User: How does a small helical binder grip a patch that is mostly greasy, with few polar groups to pair with? The target is a PIR Superfamily Protein from Flavobacteriaceae.

Target sequence: MEALTHYAHETDEQVLHKKRTQEINIWISHLNYITNECDWLAKIASNIIKDRDLRDLLLEKSEINSSLLNELYSYRNTLDSFHECNDLDCDLYYIDLHDTICKKYIKHLENYRSVKDQVFFKILS

Starting minibinder: PSQEALDLVKAAESVIEYEPLTPLQRRIAKRILEIAKEILANAQNDEDDEDAKILLHLAIGKVRP

Predicted starting complex, target first:
């Protein structure tokens, strides 16, 4: 096991845990950025574009963003408490949890991008 | 217009001229700056000044499609 002299003797599960944690931190960073951007876009929609429906749509996305950010913090806390799984049900739990949150995150980004495109279209017109 | 708003105009102009923006980002930033300048030129109250500053912060902070 010569390769282990330079590593912390990480198991496959410990490596996967680190990968999940790194990915979740990237998602949290991105949603924190969106928090600020969405607030500014909503003010633009209200005060400059004067499109109440667009403002309300941006406020809806801001609320979804905040809720998802809270889910990501909760998930990160779960990962911080992680111990190695002893059975298949435990392994499947973390796989399903990460996949579910990933899909929610991607769907939110797609929905938000669509609304942001509407804002920029109206600014340019 | 407030001194803060005038300083932000200069900052937005610097971003548009010197930062490596895509053509679309540059178009959006230029349009935002244009609208902010019109608001400041016609400003009648503190709300107009605040609207202009919101736009200027968007142009400076990052314009993304």
């Amino acid at each position: 096991m010569e390769a282990l002299t330079h590593y912390a003797h990480e198991t496959d599960e410990q490596v996967l845990h680190k990968k999940r944690t790194q990915e979740i931190n990237i998602w949290i960073s991105h949603l924190n950025y969106i928090t600020n951007e969405c607030d500014w876009l909503a003010k633009i929609a209200s005060n400059i574009i004067k499109d109440r429906d667009l403002r309300d749509l941006l406020l809806e996305k801001s609320e979804i963003n905040s809720s998802l950010l809270n889910e990501l913090y909760s998930y990160r806390n779960t990962l911080d408490s992680f111990h190695e799984c002893n059975d298949l049900d435990c392994d499947l739990y973390y796989i399903d949890l990460h996949d579910t949150i990933c899909k929610k995150y991607i769907k939110h980004l797609e929905n938000y991008r669509s609304v942001k495109d509407q804002v920029f279209f109206k600014i340019l017109s | 217009p407030s001194q803060e708003a005038l300083d932000l105009v200069k900052a937005a102009e610097s971003v548009i001229e010197y930062e490596p923006l895509t053509p679309l980002q540059r178009r959006i930033a230029k349009r935002i700056l244009e609208i902010a300048k019109e608001i400041l030129a016609n400003a009648q109250n503190d709300e107009d000044d605040e609207d202009a500053k919101i736009l200027l912060h968007l142009a400076i902070g990052k314009v993304r499609p």

Reply: Burying nonpolar surface is generally favorable, provided the shapes match and polar groups keep a partner or access to water. Here the binder's second helix lies against target Phe120, Ile123 and Leu124, while its third runs along the target helix from Trp40 to Ile48. Every structure and binding outcome discussed is computed rather than measured.

User: Binder Arg31, on the second helix, touches target Ile123 and Leu124 and hydrogen-bonds to the Ile123 backbone. Does Arg31Tyr weaken or strengthen binding?

Reply: It weakens predicted binding, so the start remains the current lead. The variant has no reliable pose. Tyrosine may be too rigid to reach the backbone as arginine does, but that is conjecture.

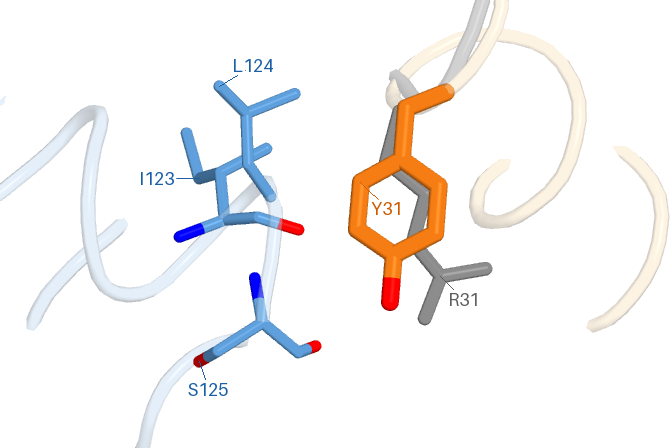
Arg31Tyr is overlaid on the earlier pose, with the old side chain gray, the new one orange, and target Ile123, Leu124 and Ser125 blue. These views use one predicted model apiece and draw its polar contacts as dashes; only those that persist from model to model count as bonds in the text.

User: Pro65, at the binder's tail, grazes target Lys116, Asp117 and Phe120. Is binding worse or better with Pro65Asn?

Reply: Neither; the prediction is about unchanged, and proline stays. The asparagine's placement is uncertain, but such marginal contacts probably leave little to lose.

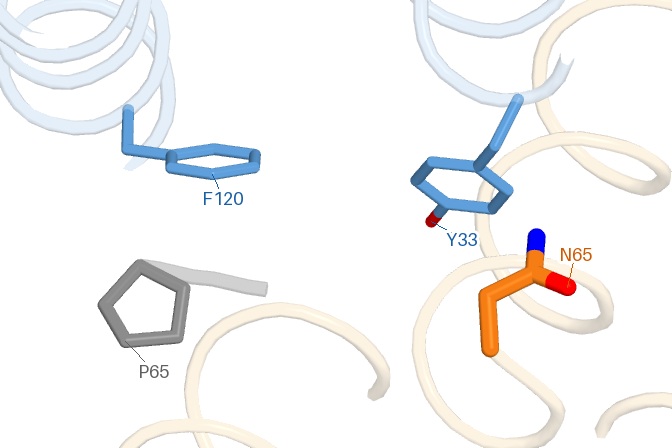
Pro65Asn is overlaid on the earlier pose, with target Tyr33 and Phe120.

User: Summarise the binding consequence of Arg31Lys, which replaces that same arginine beside target Ile123 and Leu124.

Reply: Essentially unaltered predicted binding, so arginine is kept. The pose is too uncertain to show whether the hydrogen bond survives. Lysine may succeed as a substitute because, unlike tyrosine, it is flexible and positively charged.

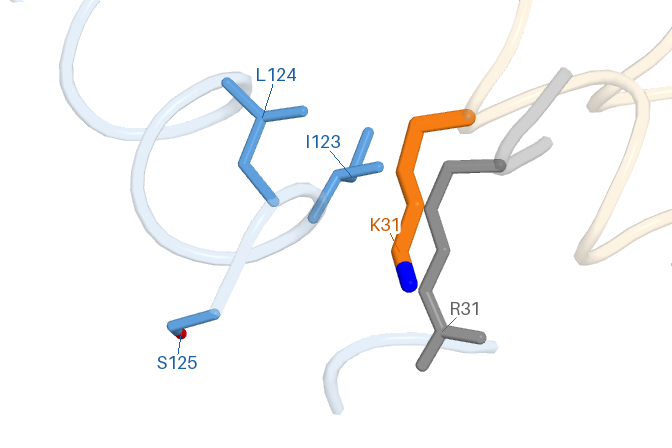
Arg31Lys appears with target Ile123, Leu124 and Ser125.

User: On the third helix, binder Ile54 rests against target Trp40, Lys43 and Ile44. Does Ile54Ala weaken or strengthen binding?

Reply: It strengthens predicted binding, and this variant becomes the current lead. Alanine touches only Trp40, while binder Arg27 gains contact with target Leu124. The isoleucine may crowd the interface, so that trimming it lets the whole binder settle more comfortably.

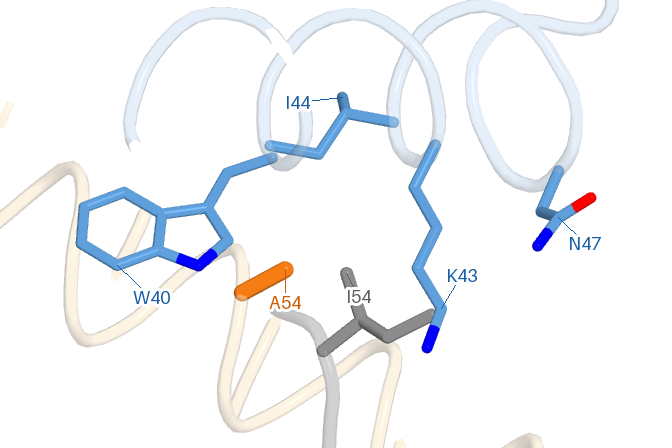
Ile54Ala is shown with target Trp40, Lys43, Ile44 and Asn47.

User: One turn away, binder Asp51 hydrogen-bonds to target Asn47. Is binding worse or better with Asp51His?

Reply: Worse, as modelled, so aspartate stays. No dependable structure shows why. A compact carboxylate is a good acceptor for asparagine's amide, and the larger, mostly neutral histidine may not reproduce that pairing.

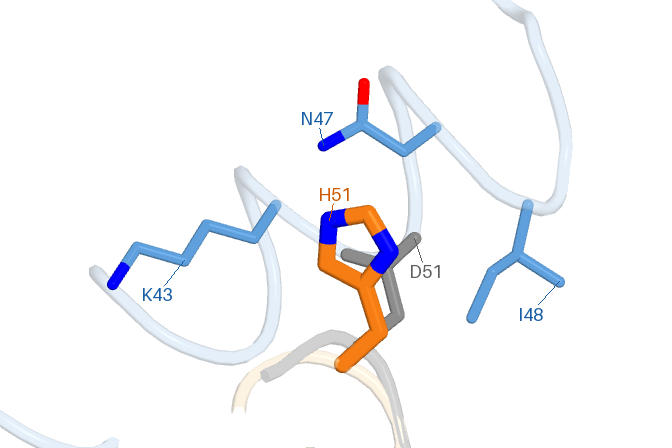
Asp51His is shown with target Lys43, Asn47 and Ile48.

User: In the current lead, third-helix Leu58 contacts target Leu41 and Phe120. Summarise what Leu58Val does to binding.

Reply: Greatly enhanced predicted binding, and the mutation joins Ile54Ala in the current lead. Valine keeps both contacts and also meets target Ile44. Being shorter but still nonpolar, it probably nestles between these residues where leucine holds the surfaces apart.

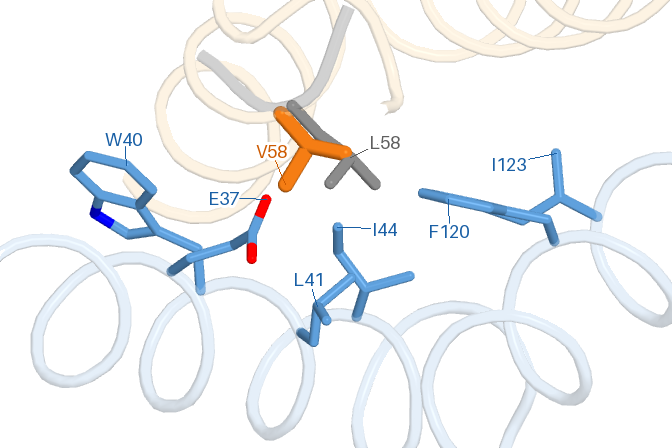
Leu58Val appears among target Glu37, Trp40, Leu41, Ile44, Phe120 and Ile123.

User: Binder Val63, at the end of that helix, has no consistent target contact. Does Val63Phe weaken or strengthen binding?

Reply: Neither; computed binding is steady, and valine stays. Phenylalanine finds no lasting partner either, so its extra nonpolar surface presumably goes unused.

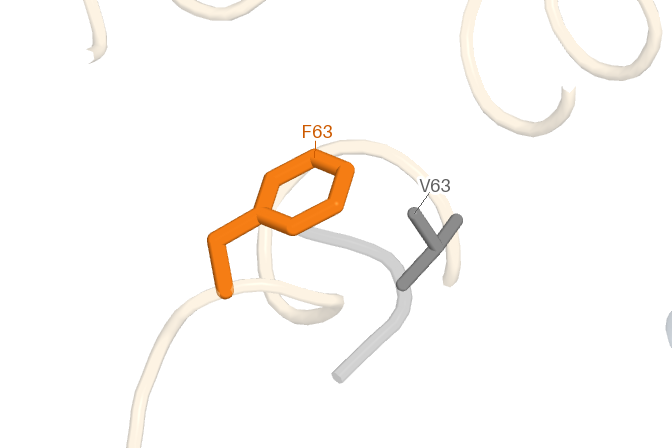
Val63Phe is shown with the old binder overlaid on the new pose and no target residue close enough to draw.

User: Binder His57, also on the third helix, lies against target Trp40. Is binding worse or better with His57Arg?

Reply: Worse in the prediction, so histidine remains. Arginine still touches Trp40, and binder Val58 now does too, so the contacts alone don't explain the loss. A compact ring may suit the tryptophan better than a long, charged chain.

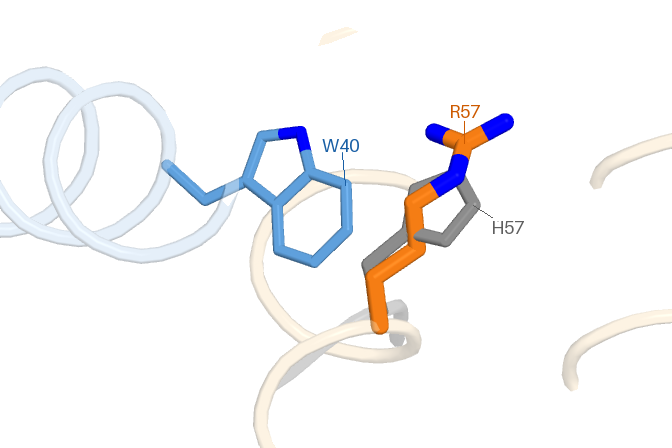
His57Arg is shown beside target Trp40.

User: Binder Lys62, late in the third helix, makes no persistent contact with the target. Summarise the effect of Lys62Met.

Reply: Greatly enhanced binding is predicted, and Met62 enters the current lead. Methionine reaches target Phe120. It is flexible like lysine but uncharged, so it can probably cover the aromatic ring without the cost of stripping water from a charge.

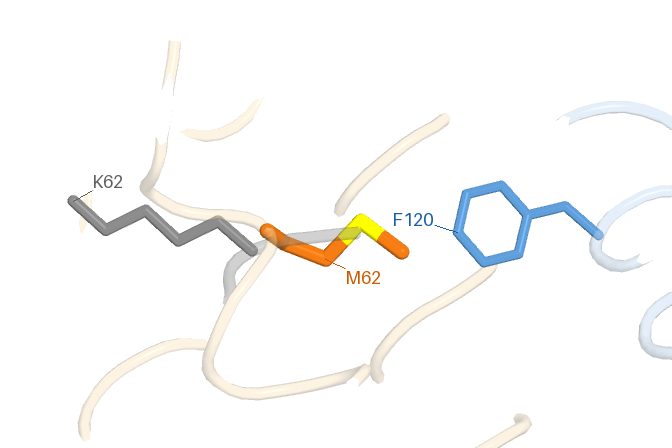
Lys62Met is shown beside target Phe120.

User: Back at binder His57, which leans on target Trp40, does His57Phe weaken or strengthen binding?

Reply: Neither; modelled binding holds steady, and histidine is retained. Phenylalanine keeps the Trp40 contact, which fits a preference for a ring here. Binder Val58 also meets Trp40, but it does so with Arg57 too, so that contact is no sign of improvement.

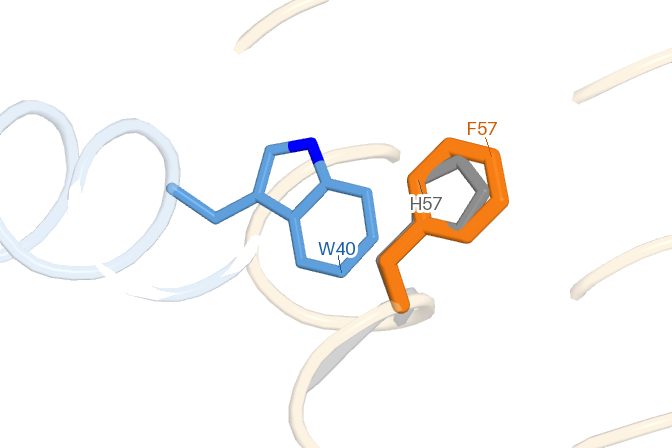
His57Phe appears with target Trp40.

User: In the current lead, Arg31 touches target Ile123 and Leu124 without its earlier hydrogen bond. Is binding worse or better with Arg31Pro?

Reply: Predicted binding is worse, so arginine stays. Proline retains Leu124 but loses Ile123. Binder Ile32 gains target Phe120 and binder Ala54 gains target Ile44, apparently without compensating. Proline is short and lacks a backbone amide hydrogen, so it may both cover less target and disturb the second helix.

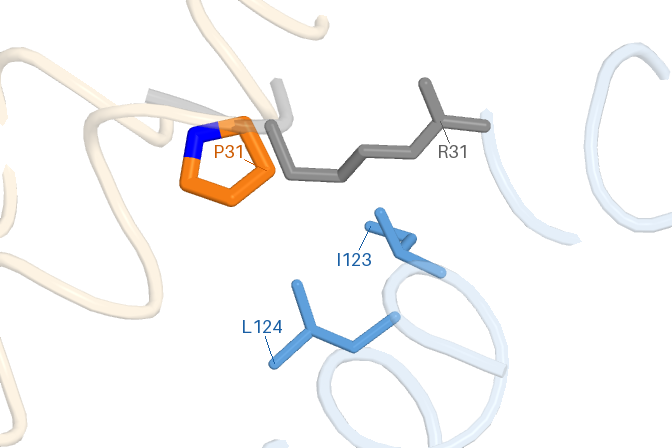
Arg31Pro is shown with target Ile123 and Leu124.

User: Binder Met62 sits against target Phe120. Summarise the binding consequence of Met62Phe.

Reply: Roughly unaltered computed binding, and methionine carries on. Phenylalanine also contacts Phe120, suggesting that a sizeable nonpolar group matters more here than its exact shape.

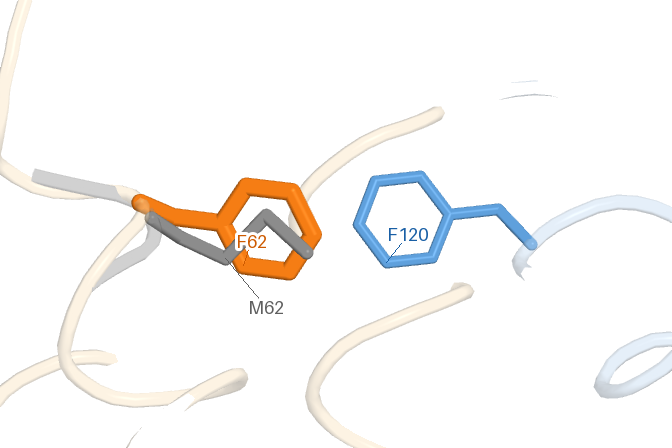
Met62Phe appears beside target Phe120.

User: Binder Ala54 now touches target Trp40 and Lys43. Does Ala54Tyr weaken or strengthen binding?

Reply: It is expected to weaken binding, so alanine stays. Tyrosine keeps both neighbours and adds target Ile44, while binder Val58 picks up Trp40. Isoleucine and tyrosine both touch more than alanine yet fare worse, which suggests that bulk here props the helices apart.

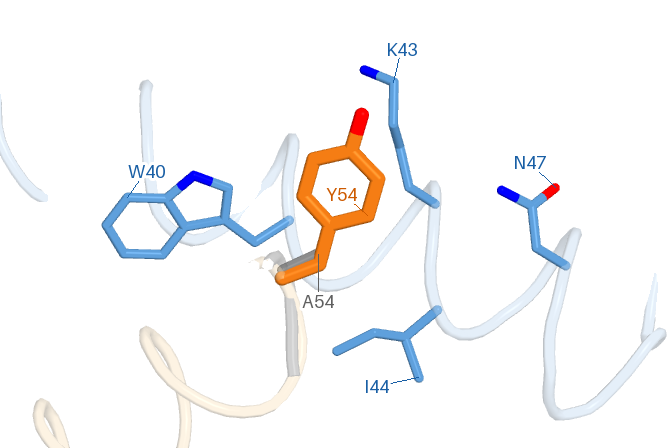
Ala54Tyr appears with target Trp40, Lys43, Ile44 and Asn47.

User: Next door, binder Leu55 nestles against target Ile44 and Ile48. Is binding worse or better with Leu55Trp?

Reply: Far worse, by prediction, and leucine is kept. Tryptophan retains both isoleucines and reaches target Ile123, but binder Asp51 loses its packing against target Asn47, and binder Val58 loses Ile44. The large ring probably acts as a wedge, lifting its neighbours from their partners.

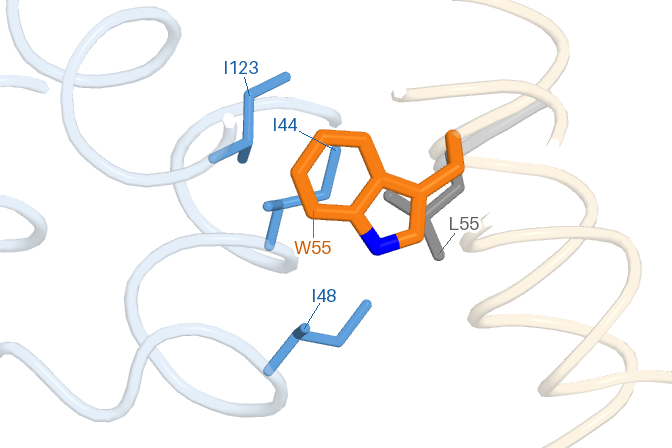
Leu55Trp is shown among target Ile44, Ile48 and Ile123.

User: Arg64, in the binder's tail, contacts target Tyr33. Summarise what Arg64Leu means for binding.

Reply: Largely unaltered predicted binding, so arginine remains. Leucine also touches Tyr33, implying that the positive charge is dispensable.

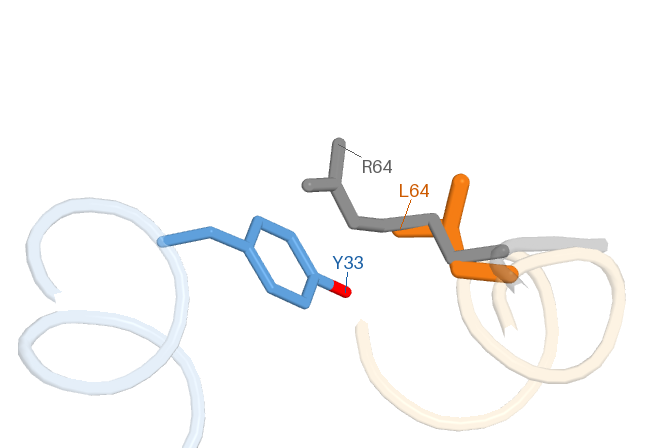
Arg64Leu is shown beside target Tyr33.

User: Does Arg64Gly, which removes the side chain lying against target Tyr33, weaken or strengthen binding?

Reply: Neither; it is steady in the prediction, and the current lead stands. Glycine has no stable target contact, while binder Pro65 now meets target His30 and Tyr33. Either the tail rearranges to compensate or the original contact contributes little.

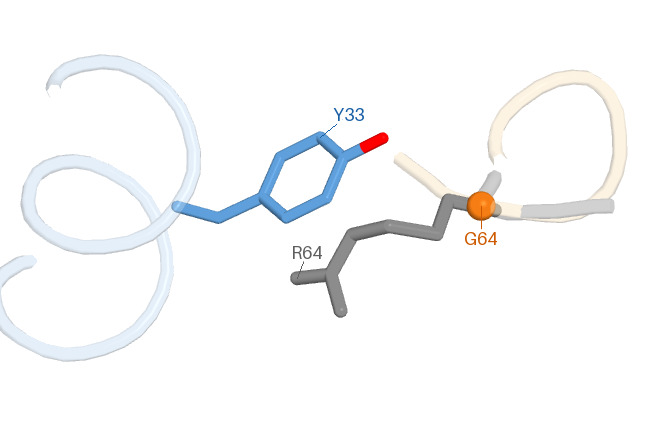
Arg64Gly appears with target Tyr33.

User: Which design comes out best overall?

Reply: The one carrying Ile54Ala, Leu58Val and Lys62Met. Its predicted binding is far better than the start's, and its interface is modelled with confidence.

Its sequence is: PSQEALDLVKAAESVIEYEPLTPLQRRIAKRILEIAKEILANAQNDEDDEDAKALLHVAIGMVRP

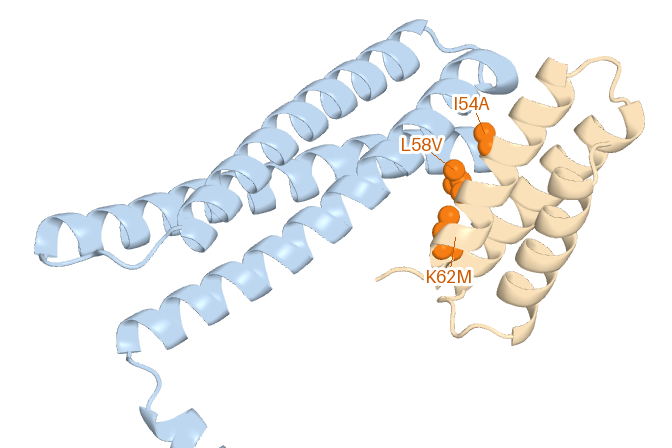
The whole final complex shows the target in pale blue and the binder in pale orange, with side chains that differ from the start as orange spheres.

User: What does this target want from a binder?

Reply: The predictions favor a closely fitted nonpolar face on the binder's third helix. That means a tiny residue at 54 against target Trp40 and Lys43, leucine at 55 against Ile44 and Ile48, and compact valine at 58 among Leu41, Ile44 and Phe120. Methionine or phenylalanine at 62 covers target Phe120. Alongside these, they favor a ring at 57 against target Trp40 and aspartate at 51 to pair with target Asn47.

On the second helix, arginine or lysine is favored at 31, beside target Ile123 and Leu124. Binder Arg27, Ile28 and Ile32 also contact that target helix, and binder Ile39 meets target Ile48, though no variant tests them. Binder positions 63 to 65 seem indifferent to the mutations tried.

The predictions argue against bulk at 54, tryptophan at 55, arginine at 57, histidine at 51, lysine at 62, and tyrosine or proline at 31. At this site, a side chain that fits the available space appears to be worth more than one that simply touches more of the target.